The target is an AraC effector-binding domain-containing protein from Paenibacillus: MSSQLIQKSFGIVGLRRSCTFKEYPVAVPAARAAFEAYKNELSGECNTELIVYAMSEEAVHPDRQERFAVGVMMMKPDRLPNGLEYIEIRDQWFAAVVYRGPIAGIGKGYSNIHEYIRARKGREDKTSFVVELYDRRFHPDAEESEMEIYVPVVMEL

The starting binder is a nanobody (VHH): QVQLVESGGGSVQAGGSLRLSCAASGNISKLNFMGWFRQGPGKEREGVASIRLSDGNAYYTDSVKGRFTISQDNAKNTIYLQMNSLKPEDTAMYFCAGYRFSSGGYPGGLSTIYWGRGTQVTVSS

Computed backbone of the complex, before any changes:
């Protein structure tokens, strides 16, 4: 498992939500459940699921407001069902890793990325999104499971 | 192979109380959180409360803080939701869920969510 720099542009159709930091363990599963009901209204393949987290300048504490979205990677549709939003990421640089293993160990993927950024004296782009990407490689309890983590970075010195 | 069975729903007047129960069975070692979620008529399913099974640490959505309490009985693989000071807005189908959620200081982690069939709570004004 090794982190690398990538530049990506893509679209997300999903449900945007907010919560406090301490509410994440309730809010994320709820958003996933709510989005599942909308999948039947989307015309196209929903093969790549995403969770995206808006970055924050504020230090983490239980009452910090968080903004996130759950959805699928797709091109902007002509029409969106009520309740869904389109989020566009354009020419964003990421420190990225393919995390292999059960999802319970996802923290190892994040630690690898943060160490990678620190070792290069890079800085996170607090105006962008952390991205978790899930596709057919993902099997939550399996040692062979793969998913991708993108942490946004600034490529200026 | 996780089964979740809710009970304790019913009708109550505003200001009243109800206690929901959810018993888990099957391969429950796959879970590190259980929680309560609800869906009102014509609304999206929303979170209510969750509990980390290893230590009983509880998490709540803002709309229920101070009124609802989630708890667990490890010996019975059961969680509870004590609902006090109920309001008509709390009327919904309440679902038990079991899942994994990352505890490594980062929010996230997509995993299978196991759902119960739900129990109806109705709060009349």

The site spans target helices, strands and loops. The binder's CDR3 reaches from the target's helical Tyr24–Arg32 stretch to strand residues Ile51, Tyr53, Glu132 and Tyr134. The binder's framework also lies against the helices, and its Glu44 forms a salt bridge with target Arg17.

All structures and effects on binding here are computed predictions, not measurements. Numbering is sequential along each chain and follows no antibody scheme.

## Mutant 1: L110E

Binder Leu110, in CDR3, rests against target Arg32, Glu49, Ile51, Tyr134 and Phe138, with a backbone hydrogen bond to Tyr134. L110E is predicted to be strongly unfavorable for binding. The mutant cannot be placed reliably on the target, likely because a carboxylate suits neither these hydrophobic neighbors nor Glu49. The starting design stays.

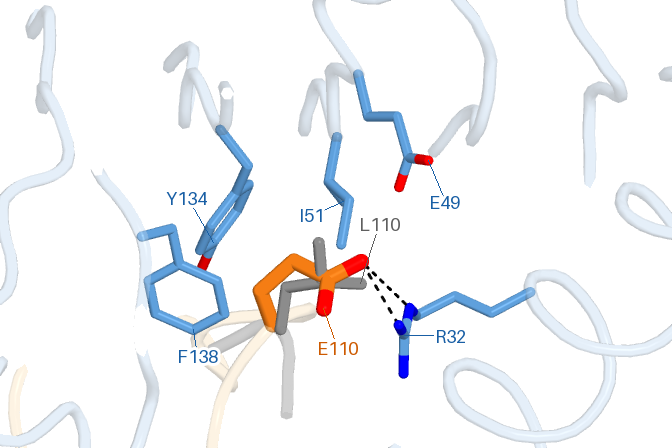
L110E with target Arg32, Glu49, Ile51, Tyr134 and Phe138; close-ups show the old side chain in gray, the new in orange and target residues in blue. In every panel, a dashed line is a polar contact in that particular model; a bond that most other predictions lack is treated as absent in the text.

## Mutant 2: G109N

Binder Gly109, in CDR3, makes a backbone hydrogen bond to target Glu132. G109N is a predicted regression from the best design so far. Asn109 touches target Ile103 instead, and binder Leu110 loses target Phe138. A side chain here may push the loop out of position.

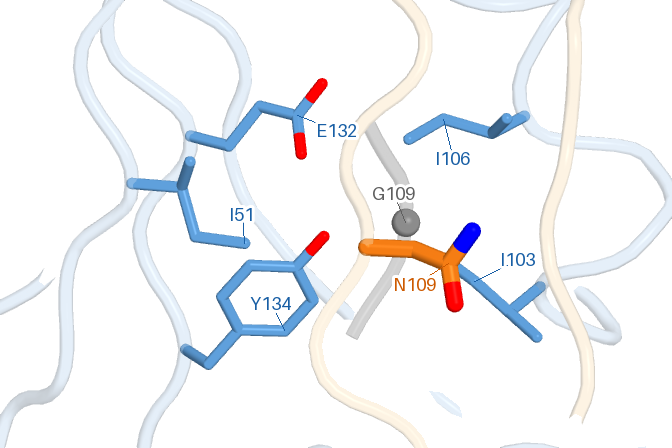
G109N with target Ile103, Glu132 and Tyr134.

## Mutant 3: Y106R

Binder Tyr106, in CDR3, lies against target Tyr110 and His114 and hydrogen-bonds to the latter. Predicted affinity after Y106R is improved, and the swap is carried forward. Arg106 keeps the Tyr110 contact and the hydrogen bond but no longer packs against His114. These contacts do not explain the gain.

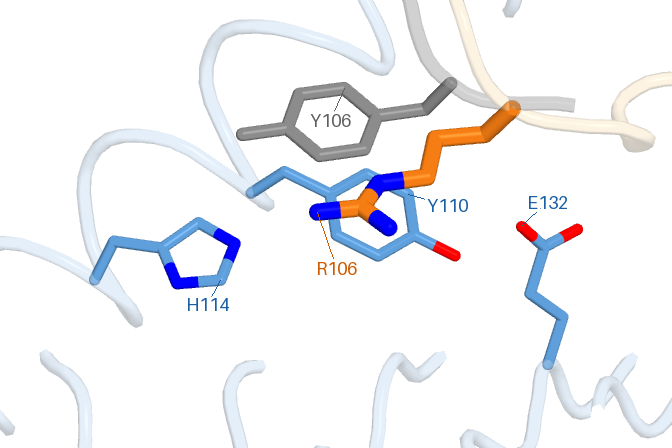
Y106R with target Tyr110, His114 and Glu132.

## Mutant 4: F101G

Binder Phe101, in CDR3, covers the target's helical Tyr24, Pro25 and Val28. F101G is computed to be highly unfavorable for binding. No dependable pose emerges, which suggests that the ring anchors the loop on this hydrophobic patch.

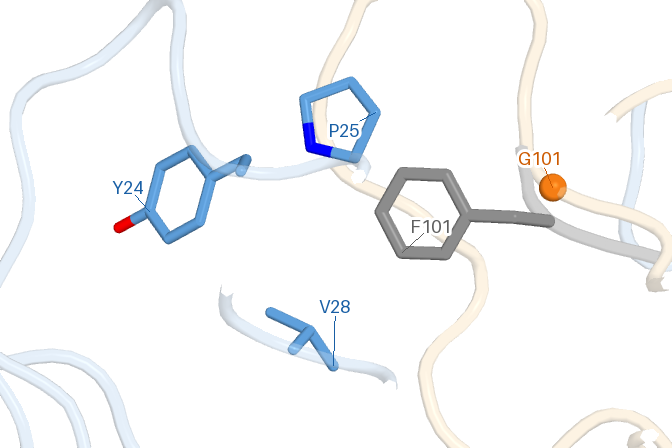
F101G with target Tyr24, Pro25 and Val28.

## Mutant 5: F101H

This swap puts a smaller, more polar ring where binder Phe101 meets target Tyr24, Pro25 and Val28. F101H is modelled as a step back from the best design so far. His101 reaches all three residues, but imidazole is probably a poorer partner for their nonpolar surfaces.

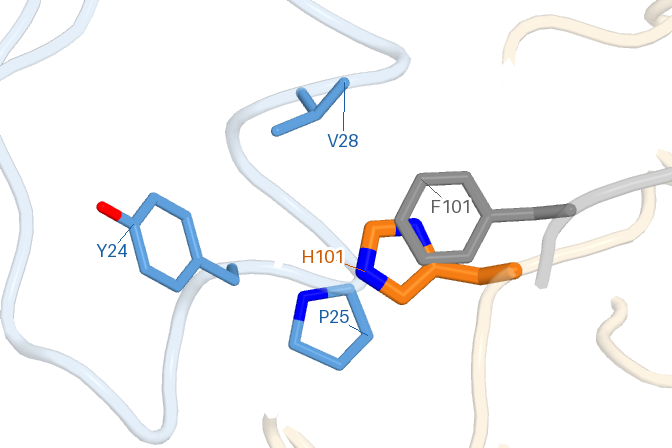
F101H with target Tyr24, Pro25 and Val28.

## Mutant 6: R106V

Binder Arg106 leans on target Tyr110 and hydrogen-bonds to His114. Expected affinity after R106V is about unchanged, so Arg106 stays. Val106 keeps only the Tyr110 contact, while binder Lys65 gains a salt bridge with target Glu23. The hydrogen bond may be worth little, or the new bridge may offset its loss.

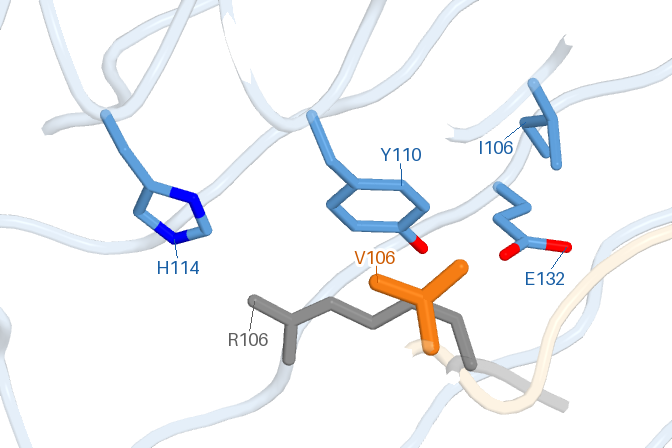
R106V with target Ile106, Tyr110 and His114.

## Mutant 7: K30Y

Binder Lys30, in CDR1, only grazes target Asp141 in the best design so far. K30Y is predicted to be unfavorable for binding. Tyr30 settles against Asp141 and binder Arg100 against target Ala104, but binder Asp62 loses a backbone hydrogen bond to target Glu23. That loss, or the removal of a positive charge near Asp141, may outweigh the added packing.

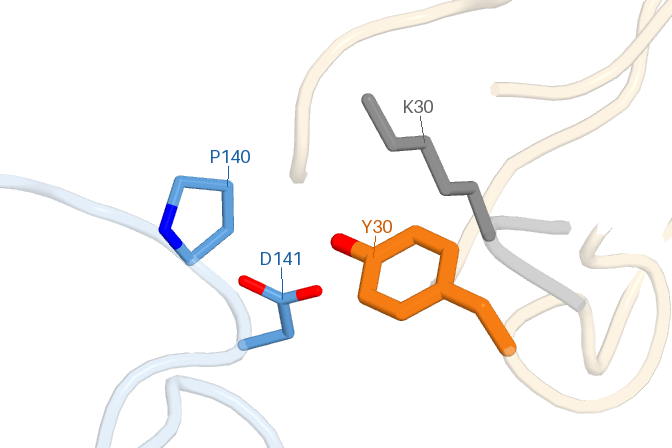
K30Y with target Pro140 and Asp141.

## Mutant 8: F101W

A larger aromatic group replaces binder Phe101 over target Tyr24, Pro25 and Val28. F101W is a computed regression from the best design so far. Trp101 keeps these partners, but the backbone hydrogen bond between binder Asp62 and target Glu23 disappears. The extra bulk may shift how the nanobody sits.

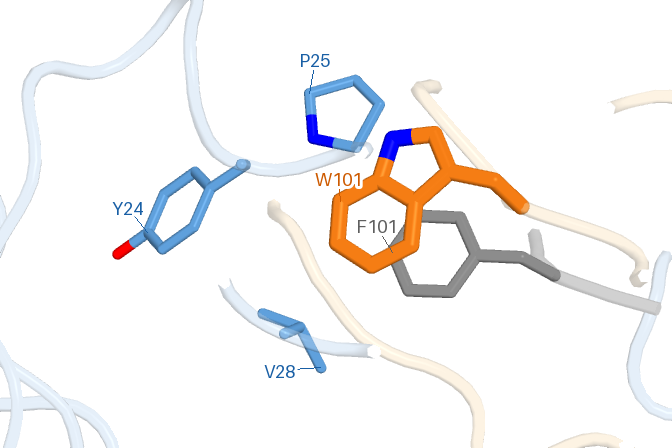
F101W with target Tyr24, Pro25 and Val28.

## Mutant 9: G105Q

Binder Gly105, in CDR3, just brushes target Phe21. Modelled affinity after G105Q is essentially unchanged, and Gly105 stays. Gln105 makes only glancing contact with target Phe21 and Arg64, so this position seems to lie at the edge of the interface.

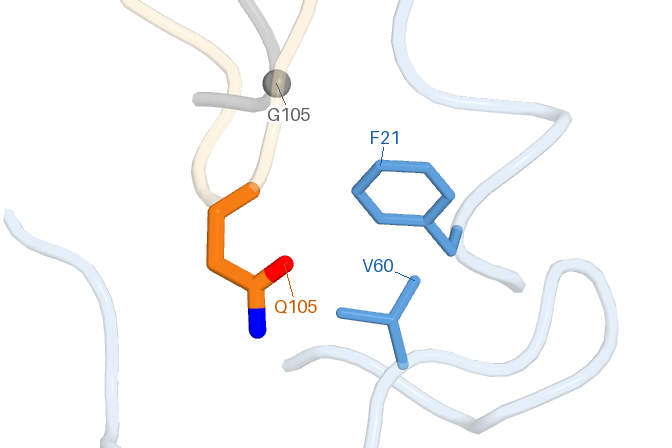
G105Q with target Phe21 and Val60.

## Mutant 10: P107L

Binder Pro107, in CDR3, nestles against target Tyr24 and Tyr53. P107L is expected to be unfavorable for binding. Leu107 keeps Tyr53 but trades Tyr24 for target Tyr110 and Val130, and binder Arg106 loses its own packing against Tyr110. Proline's compact, rigid ring probably holds a loop shape that leucine does not.

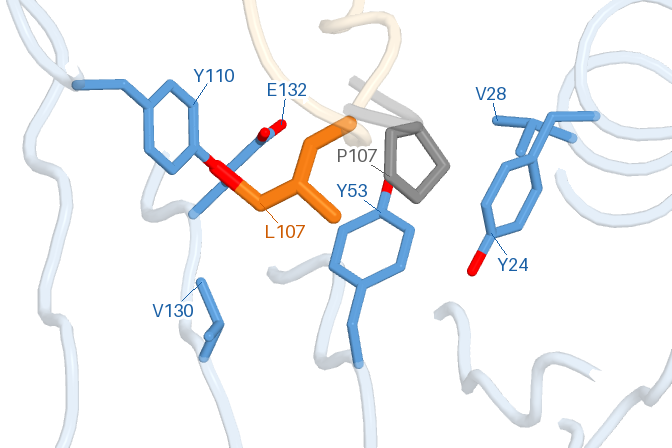
P107L with target Tyr24, Tyr53, Tyr110 and Val130.

## Mutant 11: S111G

Binder Ser111, in CDR3, now sits against target Pro140. S111G is a predicted improvement on the best design so far and is kept alongside Y106R. Gly111 gives up Pro140 for a backbone hydrogen bond to target Arg32, a bond that serine also makes in the starting design. Glycine's flexibility may make this arrangement easier to adopt.

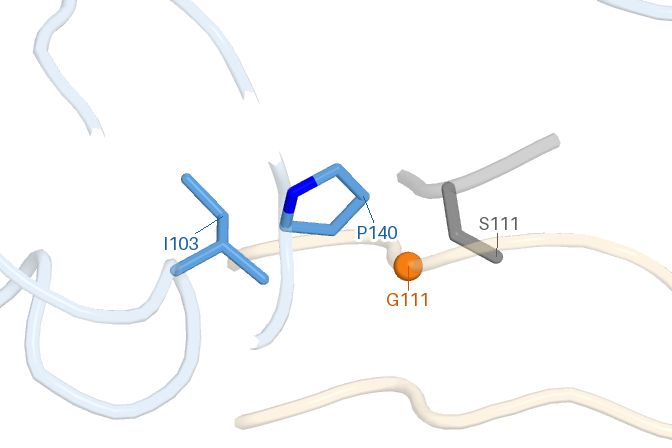
S111G with target Ile103 and Pro140.

## Mutant 12: F101Q

A flexible amide side chain replaces the ring of binder Phe101, which lies on target Tyr24, Pro25 and Val28. Computed affinity after F101Q is sharply reduced. Gln101 merely skims those residues and Pro29. New backbone hydrogen bonds, from binder Gly109 to target Tyr134 and binder Leu110 to target Arg32, apparently cannot make up for the lost packing.

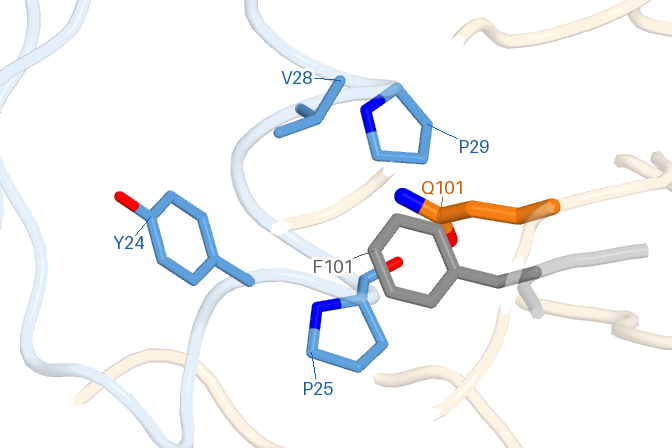
F101Q with target Tyr24, Pro25, Val28 and Pro29.

## Mutant 13: A58P

Binder Ala58, in CDR2, has no consistent contact with the target. A58P is predicted to be roughly neutral for binding and is not kept. Pro58 finds no partner either, which may be why little changes, although binder Ser50 now touches target Val26.

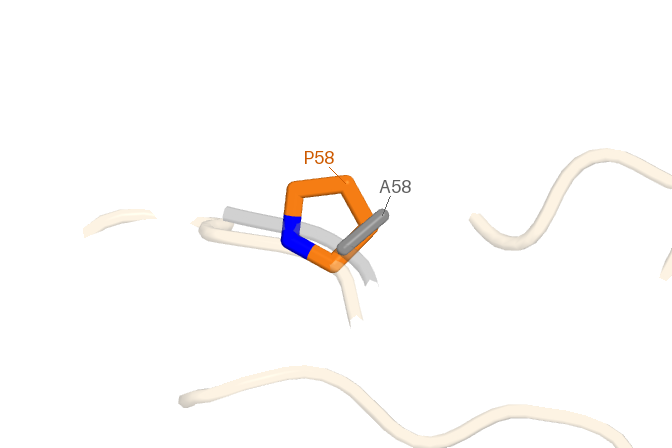
A58P, with no target residue near enough to draw.

## Mutant 14: G109V

Binder Gly109 now lightly touches target Ile103 and Ile106. G109V is modelled as a large regression from the best design so far. Val109 meets target Val28, Pro29 and Arg32, with a backbone hydrogen bond to Arg32, while binder Leu110 moves from target Val28 to Ile103.

Binder Ser102 loses target Ala104, binder Pro107 exchanges packing against target Tyr53 for a backbone hydrogen bond, and binder Arg100 gains a salt bridge with target Asp141. The branched side chain appears to force CDR3 into a poorer arrangement.

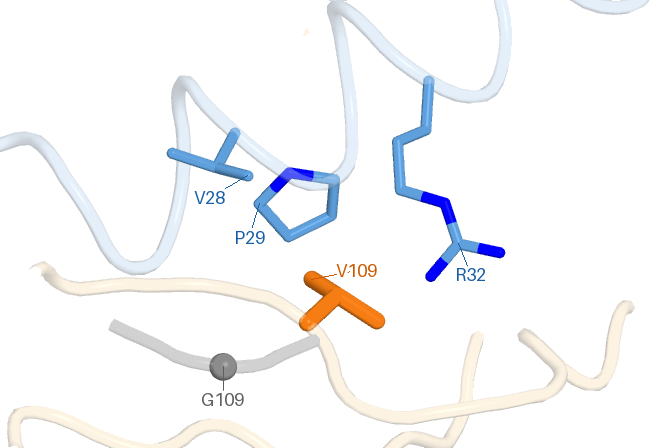
G109V, with the old binder laid onto the new pose beside target Val28, Pro29 and Arg32.

## Mutant 15: R106G

Binder Arg106 now rests on target Tyr110, makes a backbone hydrogen bond to Tyr53 and lies near the like-charged Arg64. Predicted affinity after R106G is improved, and the swap is carried forward with S111G. Gly106 only grazes target Phe21, Tyr24 and Tyr53, but binder Pro107 gains target Ile51 and Phe68, and binder Arg45 gains target Ala33. Charge relief and a better-seated proline may both help, though charge alone is a doubtful explanation, since uncharged valine brings no gain in mutant 6.

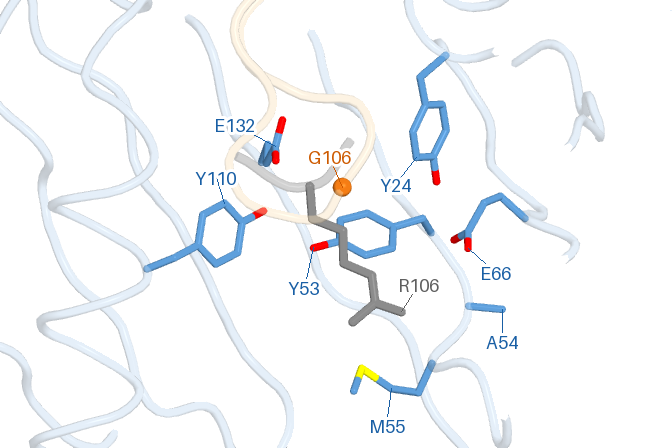
R106G with target Tyr24, Tyr53 and Tyr110.

## Mutant 16: G106F

Binder Gly106 has only faint contact with target Phe21, Tyr24 and Tyr53. G106F is computed to be about neutral for binding, so glycine stays. Phe106 lies against target Ile106, Gly107 and Tyr110, and binder Lys30 and Arg100 pick up target Asp141 and Ala104, respectively. However, binder Pro107 loses target Ile51 and Phe68, and binder Gly108 loses its backbone hydrogen bond to target Glu132. Gains and losses seem to cancel.

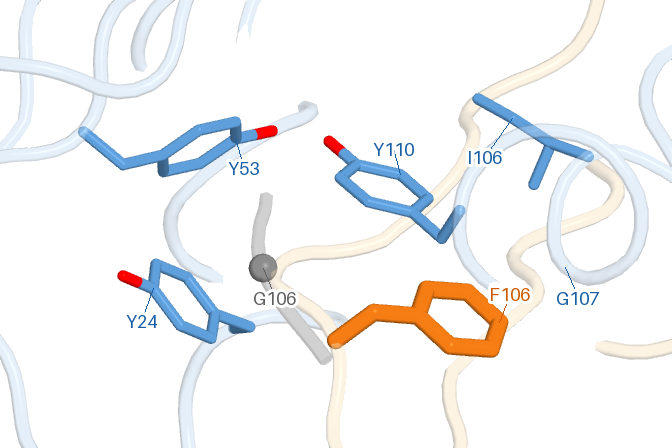
G106F with target Ile106, Gly107 and Tyr110.

## Mutant 17: F101Q

With Gly106 in place, binder Phe101 still covers target Tyr24, Pro25 and Val28. Here F101Q is a steep predicted regression from the best design so far. The mutant has no reliable pose, again suggesting that this patch needs a hydrophobic ring.

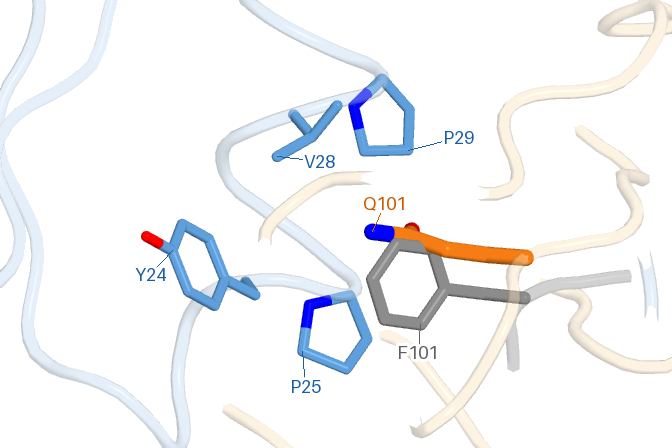
F101Q with target Tyr24, Pro25, Val28 and Pro29.

## What the predictions favor

The best design overall is mutant 15, Y106G+S111G relative to the start: QVQLVESGGGSVQAGGSLRLSCAASGNISKLNFMGWFRQGPGKEREGVASIRLSDGNAYYTDSVKGRFTISQDNAKNTIYLQMNSLKPEDTAMYFCAGYRFSSGGGPGGLGTIYWGRGTQVTVSS

It is predicted to bind far better than the starting nanobody, and its interface is modelled with confidence.

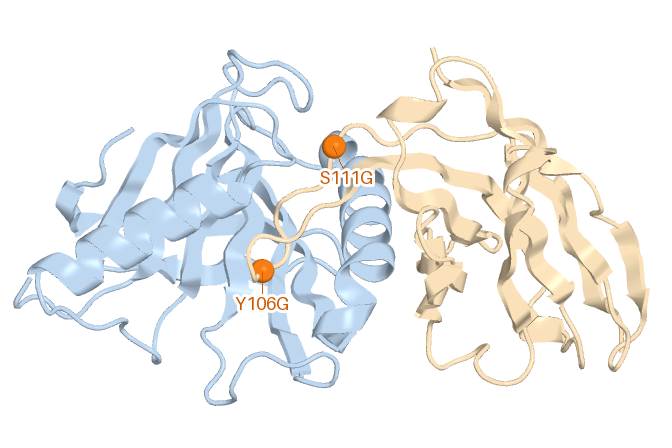
The final complex, with the target pale blue, the binder pale orange and the changed positions, Y106G+S111G, as orange spheres.

The predictions favor a CDR3 with well-fitted hydrophobic side chains: Phe101 on target Tyr24, Pro25 and Val28; Pro107 on target Tyr24, Ile51, Tyr53 and Phe68; and Leu110 on target Val28, Pro29 and Arg32. Around these anchors, glycine is preferred at binder positions 109 and 111. Position 106 is more permissive, with glycine and phenylalanine faring about equally.

The binder's framework supports the loop, with Phe37 and Trp115 on the target's helical surface and salt bridges from Glu44 and Lys65 to target Arg17 and Glu23, respectively. No swap tests these positions.

In the binder, the predictions disfavor a smaller, more polar or bulkier residue at 101, an acid at 110, leucine at 107, asparagine or valine at 109, and tyrosine at 30. They favor keeping the hydrophobic anchors seated over adding contacts that displace them.